A small helical binder for AdaA

An arginine sits on one helix of the bacterial DNA repair and transcription protein AdaA, offering a charged tip and a long, greasy stem among a cluster of tyrosines. This helix is the main landing site for an 82-residue minibinder. All the structures here, and every stated effect on binding, come from prediction and not from a laboratory test.

The target: MLIKHRMTRKAFPKIYLYRRIVYAKLFIDNHYDEKIDLDNIADAAFFSRFHFIRLFHAVYKKTPHQHLSFVRIEKAKLLLTSGLSVSQVCYAVGFESASSFAGLFKRLTGQNPSVYQKDQHKRLTDIAKTPLKYIPNCFAEKKGWR

The starting binder: GMSAEEVVEEALRMMREAKESEDRVEKALEAFDFLMDWAEKQGSLDEEARREFAEALSRMESIMKENFSKEERRRVLERLAQ

Predicted starting complex, target first:
């Protein structure tokens, strides 16, 4: 079955679909902390938002919104171990609402951000108290035997 | 033509060469253009080709993050927008 009315016009500009979804991913990866207008990325009269989202998902296995959410939460996980408050981390990764941040963080990680932060602090404290099992001193002593 | 695996290997080789070049922004853009031009010629990618394409992009981005300055990465992104 052929959709003739949409496929016959070479008067329309060529649309580089893969260029657009590569640009969109790289833009999200580098600007996740900003207010992003995902509709603005999906360009032009012939490049429907549906085709952009479908191709993005086909290639990356996430919608653009899902990818933005993923990048923000992954960065938040790192920042929660840096000494910033949960509120500071929320705004640093581009959220405008602490409740929206906490809800998404829990959906993607299984924990509230404050619980995650507390657990990571405990892990880091426990690691610092755990002696090394192998003996780096053996390397130092071997060096000193000369 | 080249298979998806062969295209990915060439794009990655081009990106590794770019990181060693004085004109690494231009060389990186050549690598992206090579990969994207191939994908556009295919029209659609089967699951294996899609996986290879997405993995190549991720690895190329990682090479840039590790070896390019923030300004160089910004220039690549601006050029890809146009």
């Amino acid at each position: 079955m052929l959709i003739k009315h949409r496929m016959t016009r070479k008067a329309f500009p060529k649309i580089y679909l893969y260029r657009r979804i590569v640009y969109a991913k790289l833009f999200i990866d580098n600007h996740y902390d900003e207010k992003i207008d995902l509709d603005n990325i999906a360009d032009a009269a012939f490049f429907s938002r549906f085709h952009f989202i479908r191709l993005f998902h086909a290639v990356y296995k996430k919608t653009p919104h899902q990818h933005l959410s993923f990048v923000r939460i992954e960065k938040a996980k790192l920042l929660l171990t840096s000494g910033l408050s949960v509120s500071q981390v929320c705004y640093a990764v581009g959220f405008e609402s602490a409740s929206s941040f906490a809800g998404l963080f829990k959906r993607l990680t299984g924990q509230n951000p404050s619980v995650y932060q507390k657990d990571q602090h405990k892990r880091l404290t426990d690691i610092a108290k755990t002696p090394l099992k192998y003996i780096p001193n053996c390397f130092a002593e071997k060096k000193g035997w000369r | 033509g080249m298979s998806a695996e062969e295209v990915v290997e060439e794009a990655l080789r081009m990106m590794r060469e770019a990181k060693e070049s004085e004109d690494r922004v231009e060389k990186a853009l050549e690598a992206f253009d090579f990969l994207m031009d191939w994908a556009e010629k295919q029209g659609s990618l089967d699951e294996e080709a899609r996986r290879e394409f997405a993995e190549a992009l991720s690895r190329m981005e990682s090479i840039m993050k590790e070896n390019f300055s923030k300004e160089e990465r910004r220039r690549v992104l601006e050029r890809l927008a146009q």

The arginine is the target's Arg19, and it begins in a salt bridge with the binder's Asp33. Binder helices 2, 3 and 4 also cover target residues Tyr18, Val22, Tyr23, Leu26 and Val59. A script chooses the substitutions, and each mutant is made from and compared with the template, meaning the best design so far.

1. The first mutant is A54S, and modelled binding drops sharply. The binder's Ala54, on helix 3, rests against the target's Val59, while the serine version has no reliable docked position. A hydroxyl is probably a poor fit against a hydrocarbon side chain, and serine also favors a helix less than alanine does.

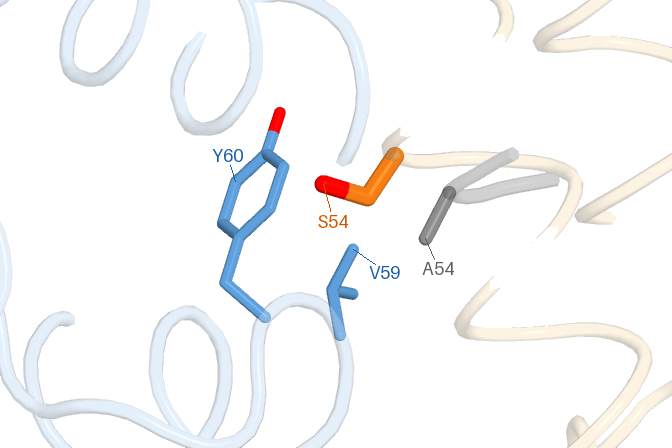
A54S near target Val59 and Tyr60, with the old side chain in gray, the new one in orange and the target's residues in blue. In every panel, a dashed line is a polar contact in that particular model; the discussion ignores those that don't recur across predictions.

2. When R50E/L77F is introduced into the template, predicted binding declines. On binder helix 3, Arg50 lies against the target's Ala58 and Val59, whereas glutamate only grazes that area. On helix 4, Phe77 keeps the leucine's contacts with target Tyr23, Leu26 and Phe27 and adds Asn30 and His31. Elsewhere, binder Asp37 gains a salt bridge to Arg19, but binder Phe32 and Glu61 come off Leu26, and binder Glu47 loses its bridge to target Lys61. The losses seem to outweigh the gains, though either substitution could be responsible.

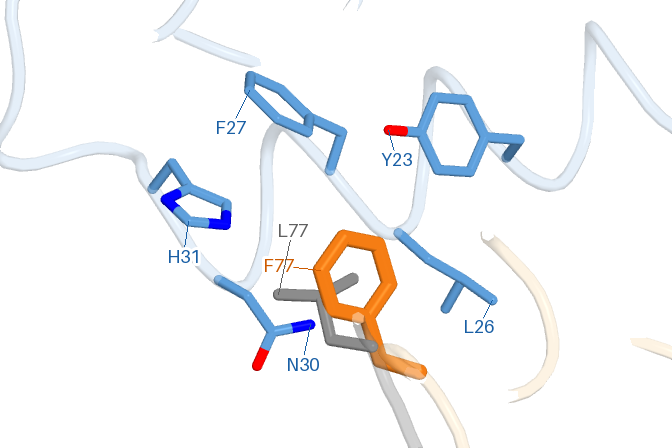
L77F with target Tyr23, Leu26, Phe27, Asn30 and His31.

3. The E61A/L80A mutant is predicted to bind far less tightly than the template. Glu61, on binder helix 3, pairs with the target's Lys25 and leans on Leu26, despite the like charge of target Asp29 nearby. Leu80, on helix 4, hydrogen-bonds to Arg19 through its backbone. With two alanines, the model cannot settle on a complex. Alanine can still make a backbone bond, so the lost charge or lost bulk is the likelier cause.

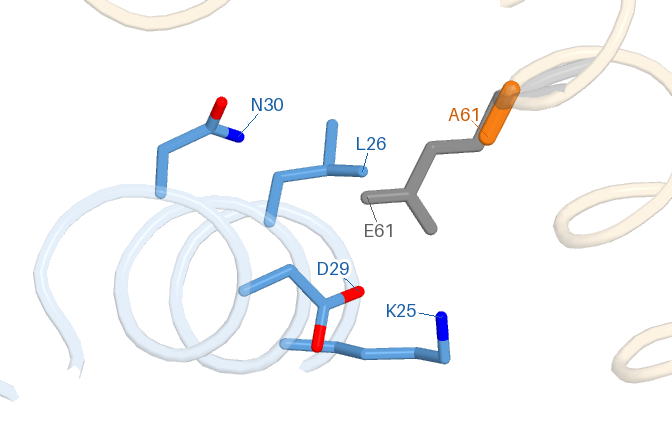
E61A laid onto the template's pose, near target Lys25, Leu26, Asp29 and Asn30.

4. In the M36N/R50K mutant, the modelled bond with the target is weaker than in the template, and the docking becomes uncertain. Met36, on binder helix 2, covers the target's Arg19 and Val22, a job for which short, polar asparagine looks ill suited. Lysine keeps the charge of binder Arg50 but lacks its flat end, which may matter against target Ala58 and Val59.

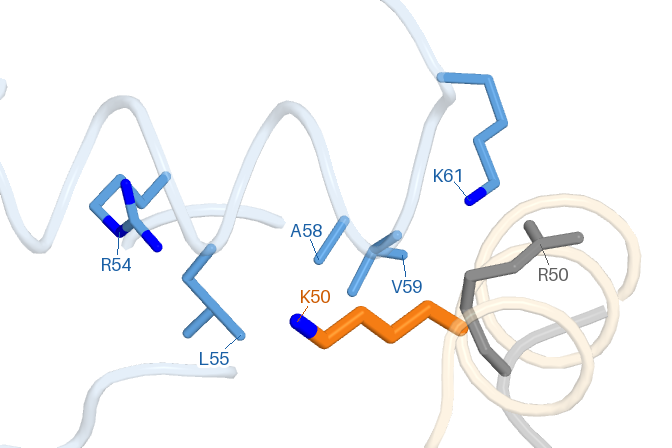
R50K laid onto the template's pose, near target Arg54, Leu55, Ala58, Val59 and Lys61.

5. In silico, S44E should raise affinity for the target. This position lies in the binder's loop between helices 2 and 3, and both serine and glutamate merely brush the target's Tyr18, so the contacts do not explain the gain. The mutant becomes the template.

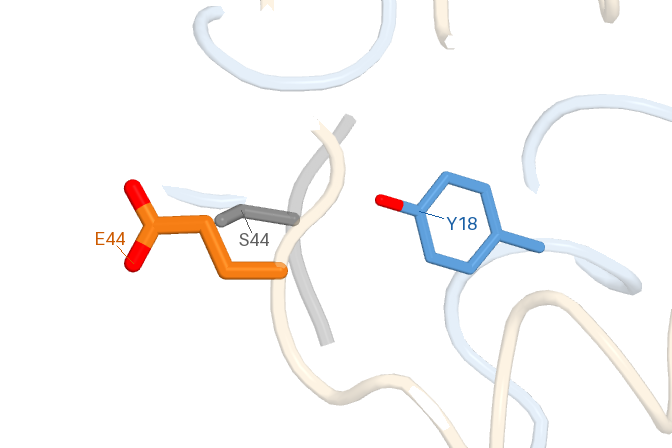
S44E beside target Tyr18.

6. D33S/F53S may render the binder far less potent than the template, according to the prediction. Serine cannot replace the salt bridge from binder Asp33 to Arg19, nor fill the space where binder Phe53, on helix 3, meets target Tyr18, Val22 and Val59. No convincing complex emerges, and with a charge pair and a hydrophobic anchor removed together, their shares are unknown.

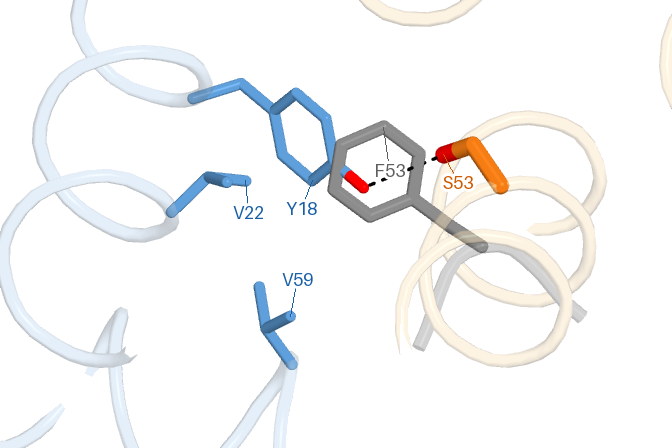
F53S with target Tyr18, Val22 and Val59.

7. Next comes A39G/A81M, and binding falls steeply, per the model. The binder's Ala39 touches target Tyr18 and its Ala81 touches target Tyr23, but the mutant cannot be placed with confidence. Glycine may loosen helix 2, or methionine may be too large for the end of helix 4.

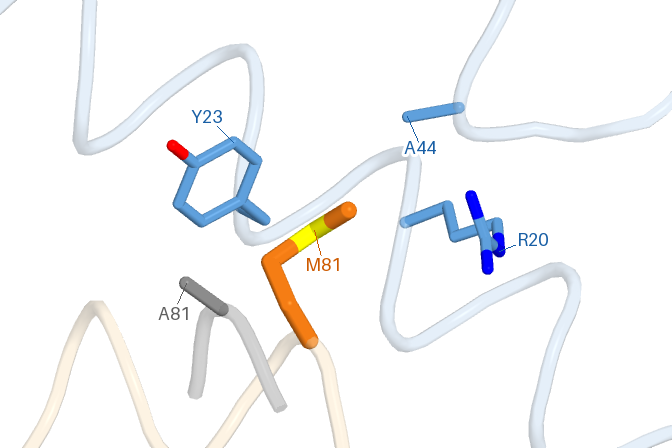
A81M near target Arg20, Tyr23 and Ala44.

8. With D33E/E40L in the template, predicted binding improves. The binder's longer Glu33 keeps the salt bridge to Arg19. Further along helix 2, Glu40 had hydrogen-bonded to the target backbone from Tyr16 to Arg19, and leucine gives this up to lie against target Lys14 and Ile15. Binder Arg50 gains a hydrogen bond to the backbone of target Ala58, though it nears the like-charged Lys61, and the backbone of binder Arg79 bonds to Arg19. Trading a charge that is costly to bury for hydrophobic contact may be what helps. Both substitutions are carried forward.

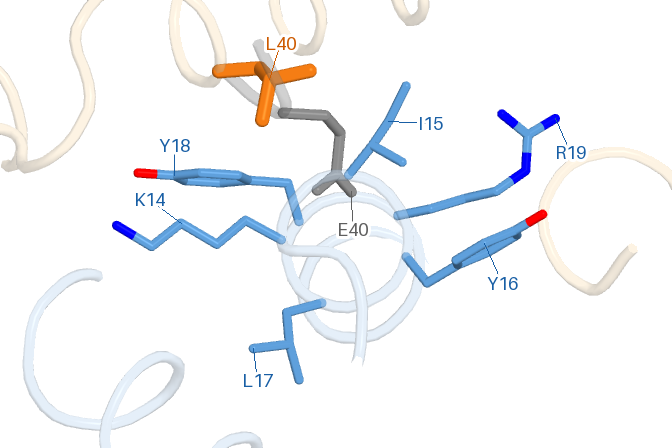
E40L alongside the target stretch from Lys14 to Arg19.

9. The L77I/A81G mutant is expected to bind more tightly than the template. Binder Ile77 holds on to target Tyr23, Leu26 and Phe27 and also reaches Asn30. Gly81 gives up the alanine's contact with Tyr23 and makes a backbone hydrogen bond to the target's Arg20, perhaps because glycine lets the end of the helix adjust. The pair joins the template.

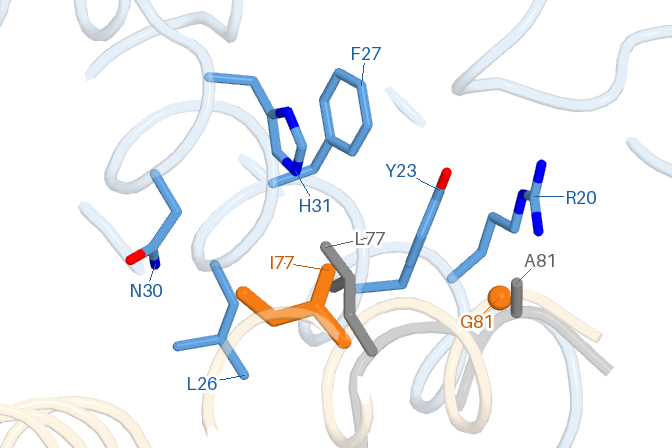
L77I and A81G with target Arg20, Tyr23, Leu26, Phe27 and Asn30.

10. In the M36F/S58E mutant, the computed bond with the target is stronger than in the template. Binder Phe36 covers Arg19 and Val22 as methionine did, and its ring extends to target Tyr18. On helix 3, Glu58 replaces a serine with no stable partner and forms a salt bridge to target Lys25. The binder also shifts: its Ala39 moves from Tyr18 to target Ile15, its Leu45 joins in there, its Arg50 meets target Phe12, and contacts with target Lys14 go. Both new side chains plausibly contribute, and both are kept.

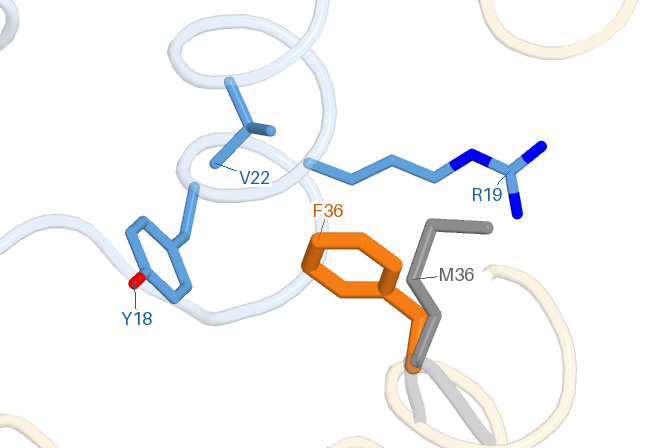
M36F, with the old binder laid onto the new pose, near target Tyr18, Arg19 and Val22.

11. In silico, R59P/Q82H should lower affinity greatly. Binder position 59 has no lasting target contact as either residue, and His82 loses the glutamine's faint touch on target Arg20. The binder moves, and although its Glu61 now leans on Lys25, the Glu58 bridge to that lysine and the Arg50 contact with Phe12 are lost. Proline in the middle of helix 3 is the natural suspect, since it breaks helical hydrogen bonding.

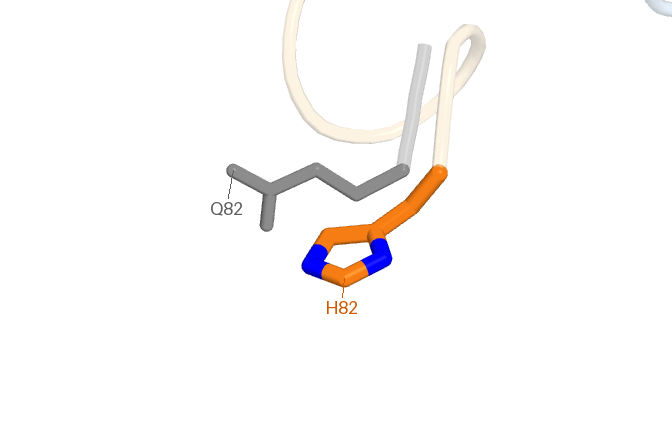
Q82H, with no target residue close enough to be drawn.

12. F36Y/R74H may make the binder far less potent than the template, the model suggests, and it yields no trustworthy pose. On binder helix 4, Arg74 hydrogen-bonds to the backbone of target Asn30, lies along Asn30 and His31, and forms salt bridges with the target's Asp33 and Glu34. Histidine is shorter and mostly uncharged, so it is unlikely to do all this. Tyrosine meanwhile adds a hydroxyl to the binder ring that covers Tyr18, Arg19 and Val22.

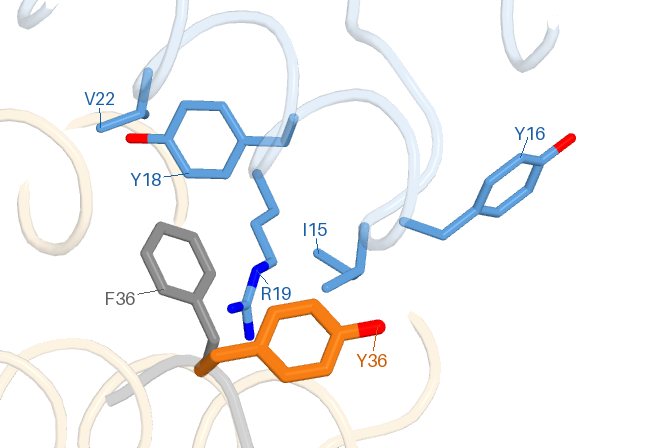
F36Y laid onto the template's pose, near target Ile15, Tyr16, Tyr18, Arg19 and Val22.

13. F36Y is now tried alone, and modelled binding drops sharply. Again the binder has no dependable placement. One hydroxyl is enough, probably because the site by target Tyr18, Arg19 and Val22 offers it neither room nor a partner. The previous mutant therefore cannot tell us what R74H costs.

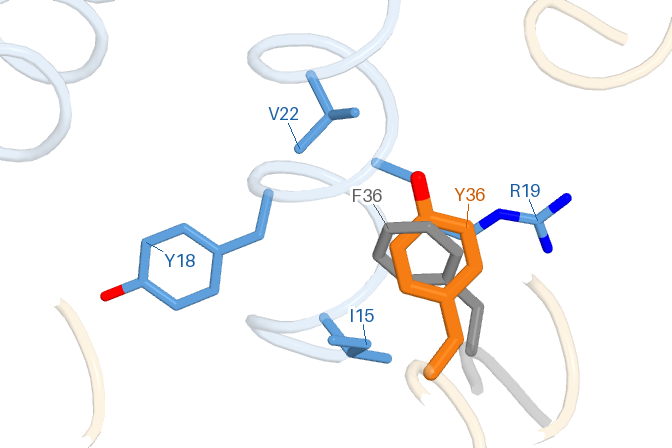
F36Y with target Ile15, Tyr18, Arg19 and Val22.

14. When S62L/Q82E enters the template, predicted binding declines steeply. Binder position 62, on helix 3, stays clear of the target, and the terminal residue just grazes target Tyr16 in place of Arg20. Yet the pose changes. The binder's Ala39 and Leu45 leave Ile15 and its Phe32 leaves Leu26, while its Phe36, Ala39 and Leu40 pick up Ile15, Tyr18 and Lys14 respectively. The substituted residues' own contacts do not explain the move.

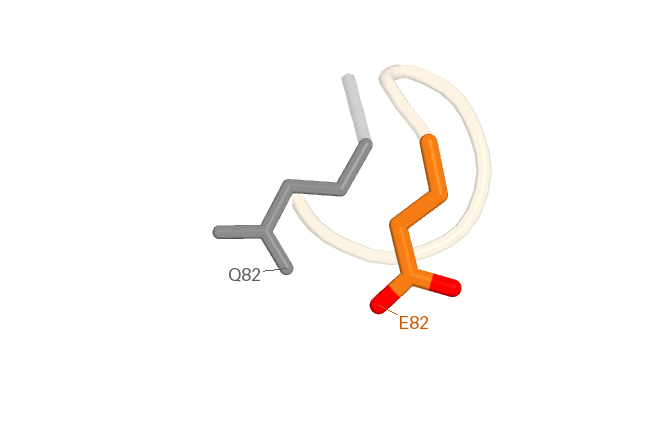
Q82E, with no target residue near enough to be shown.

15. The E47D mutant is predicted to bind about as tightly as the template. Glu47, at the start of binder helix 3, once paired with target Lys61, but in the present pose neither acid has a steady partner. Shortening it seems to matter little, and the template keeps glutamate.

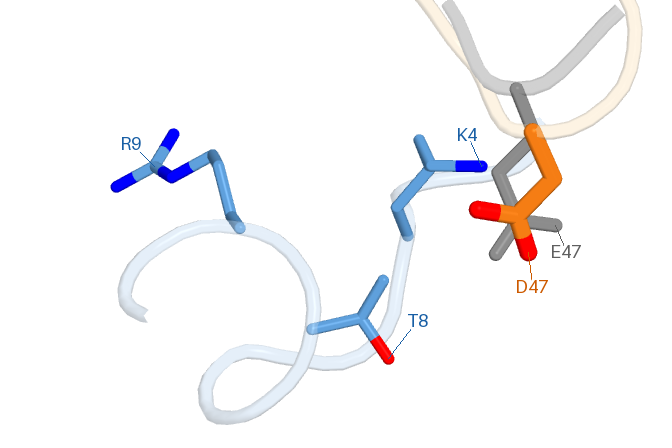
E47D with target Lys4, Thr8 and Arg9.

16. In the L40I/M60F mutant, the modelled bond is much weaker than in the template. Binder Ile40 still meets target Ile15, and position 60, on helix 3, makes no regular target contact before or after. Even so, the binder shifts, losing the packing of its Arg50 on Phe12 and its Arg74 on Asn30, along with the Glu58 bridge to Lys25. A branched residue in helix 2 or a bulky ring in helix 3 may disturb how the bundle fits together.

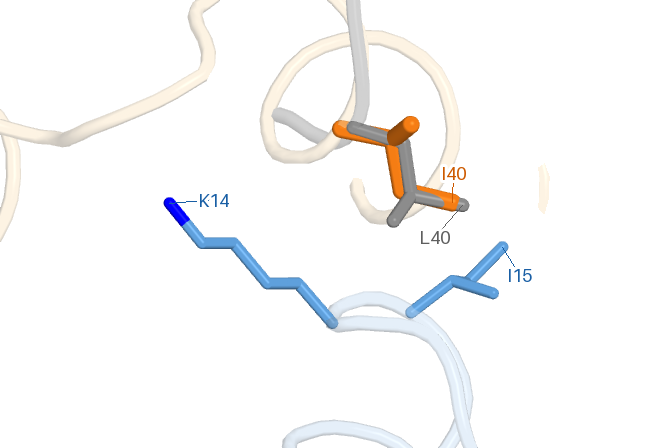
L40I, with the old binder laid onto the new pose, near target Lys14 and Ile15.

17. In silico, A56E/M60K should lower affinity substantially. Neither helix 3 position holds the target in either form, but the pose slips. Binder Arg50 and Arg74 again stop packing on Phe12 and Asn30, and binder Lys65 approaches the like-charged target Lys75. Both replacements for Met60 accompany a shift, hinting that it supports the binder's fold, though neither is tested alone.

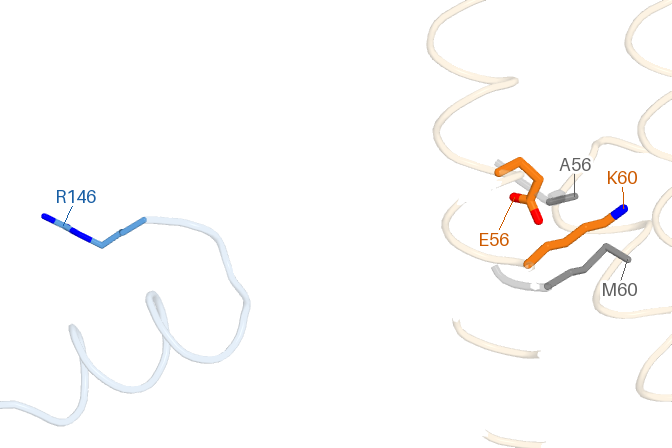
A56E and M60K with target Arg146.

The best design overall is mutant 10, which carries D33E/M36F/E40L/S44E/S58E/L77I/A81G and is predicted to bind far better than the starting binder.

Its sequence: GMSAEEVVEEALRMMREAKESEDRVEKALEAFEFLFDWALKQGELDEEARREFAEALERMESIMKENFSKEERRRVIERLGQ

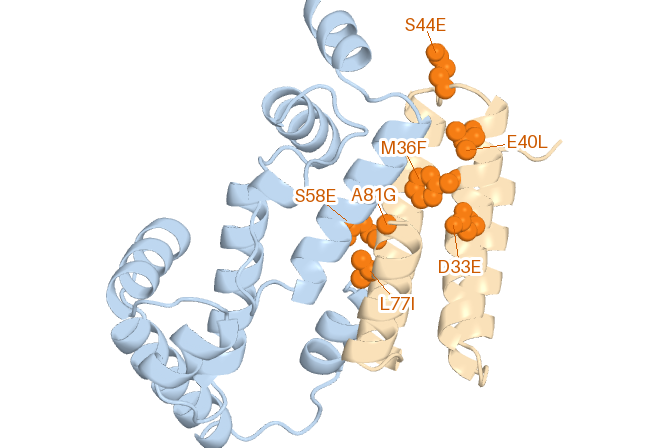
The final complex, with the target in pale blue, the binder in pale orange and the side chains that differ from the start as orange spheres.

For this target, the predictions favor hydrophobic cover along the Arg19 helix, edged with complementary charges. Binder position 36 does best in a design with phenylalanine against target Tyr18, Arg19 and Val22. The binder's Ala39, Leu40 and Leu45 gather around Ile15, its Arg50 rests on Phe12, its Leu57 on Val22 and its Phe32 on Leu26. Aliphatic Ile77 fills the patch formed by target Tyr23, Leu26 and Phe27.

Around that core, the models favor acids at binder position 33 for Arg19 and at 58 and 61 for Lys25. On helix 4, basic Lys70, Arg73 and Arg74 serve the target's Asn30, Asp33 and Glu34, while the backbones of Leu80 and Gly81 accept Arg19 and Arg20. Most of these preferences rest on paired substitutions or on contacts alone, and the one isolated gain, S44E, has no clear structural explanation.

The clearest things to avoid are a hydroxyl on the ring at binder position 36 and, at least in the starting pose, serine at 54. The predictions also counsel against stripping large hydrophobic or salt-bridging side chains from the interface, putting proline in helix 3, or assuming that a residue such as Met60 is free to change because it does not touch the target.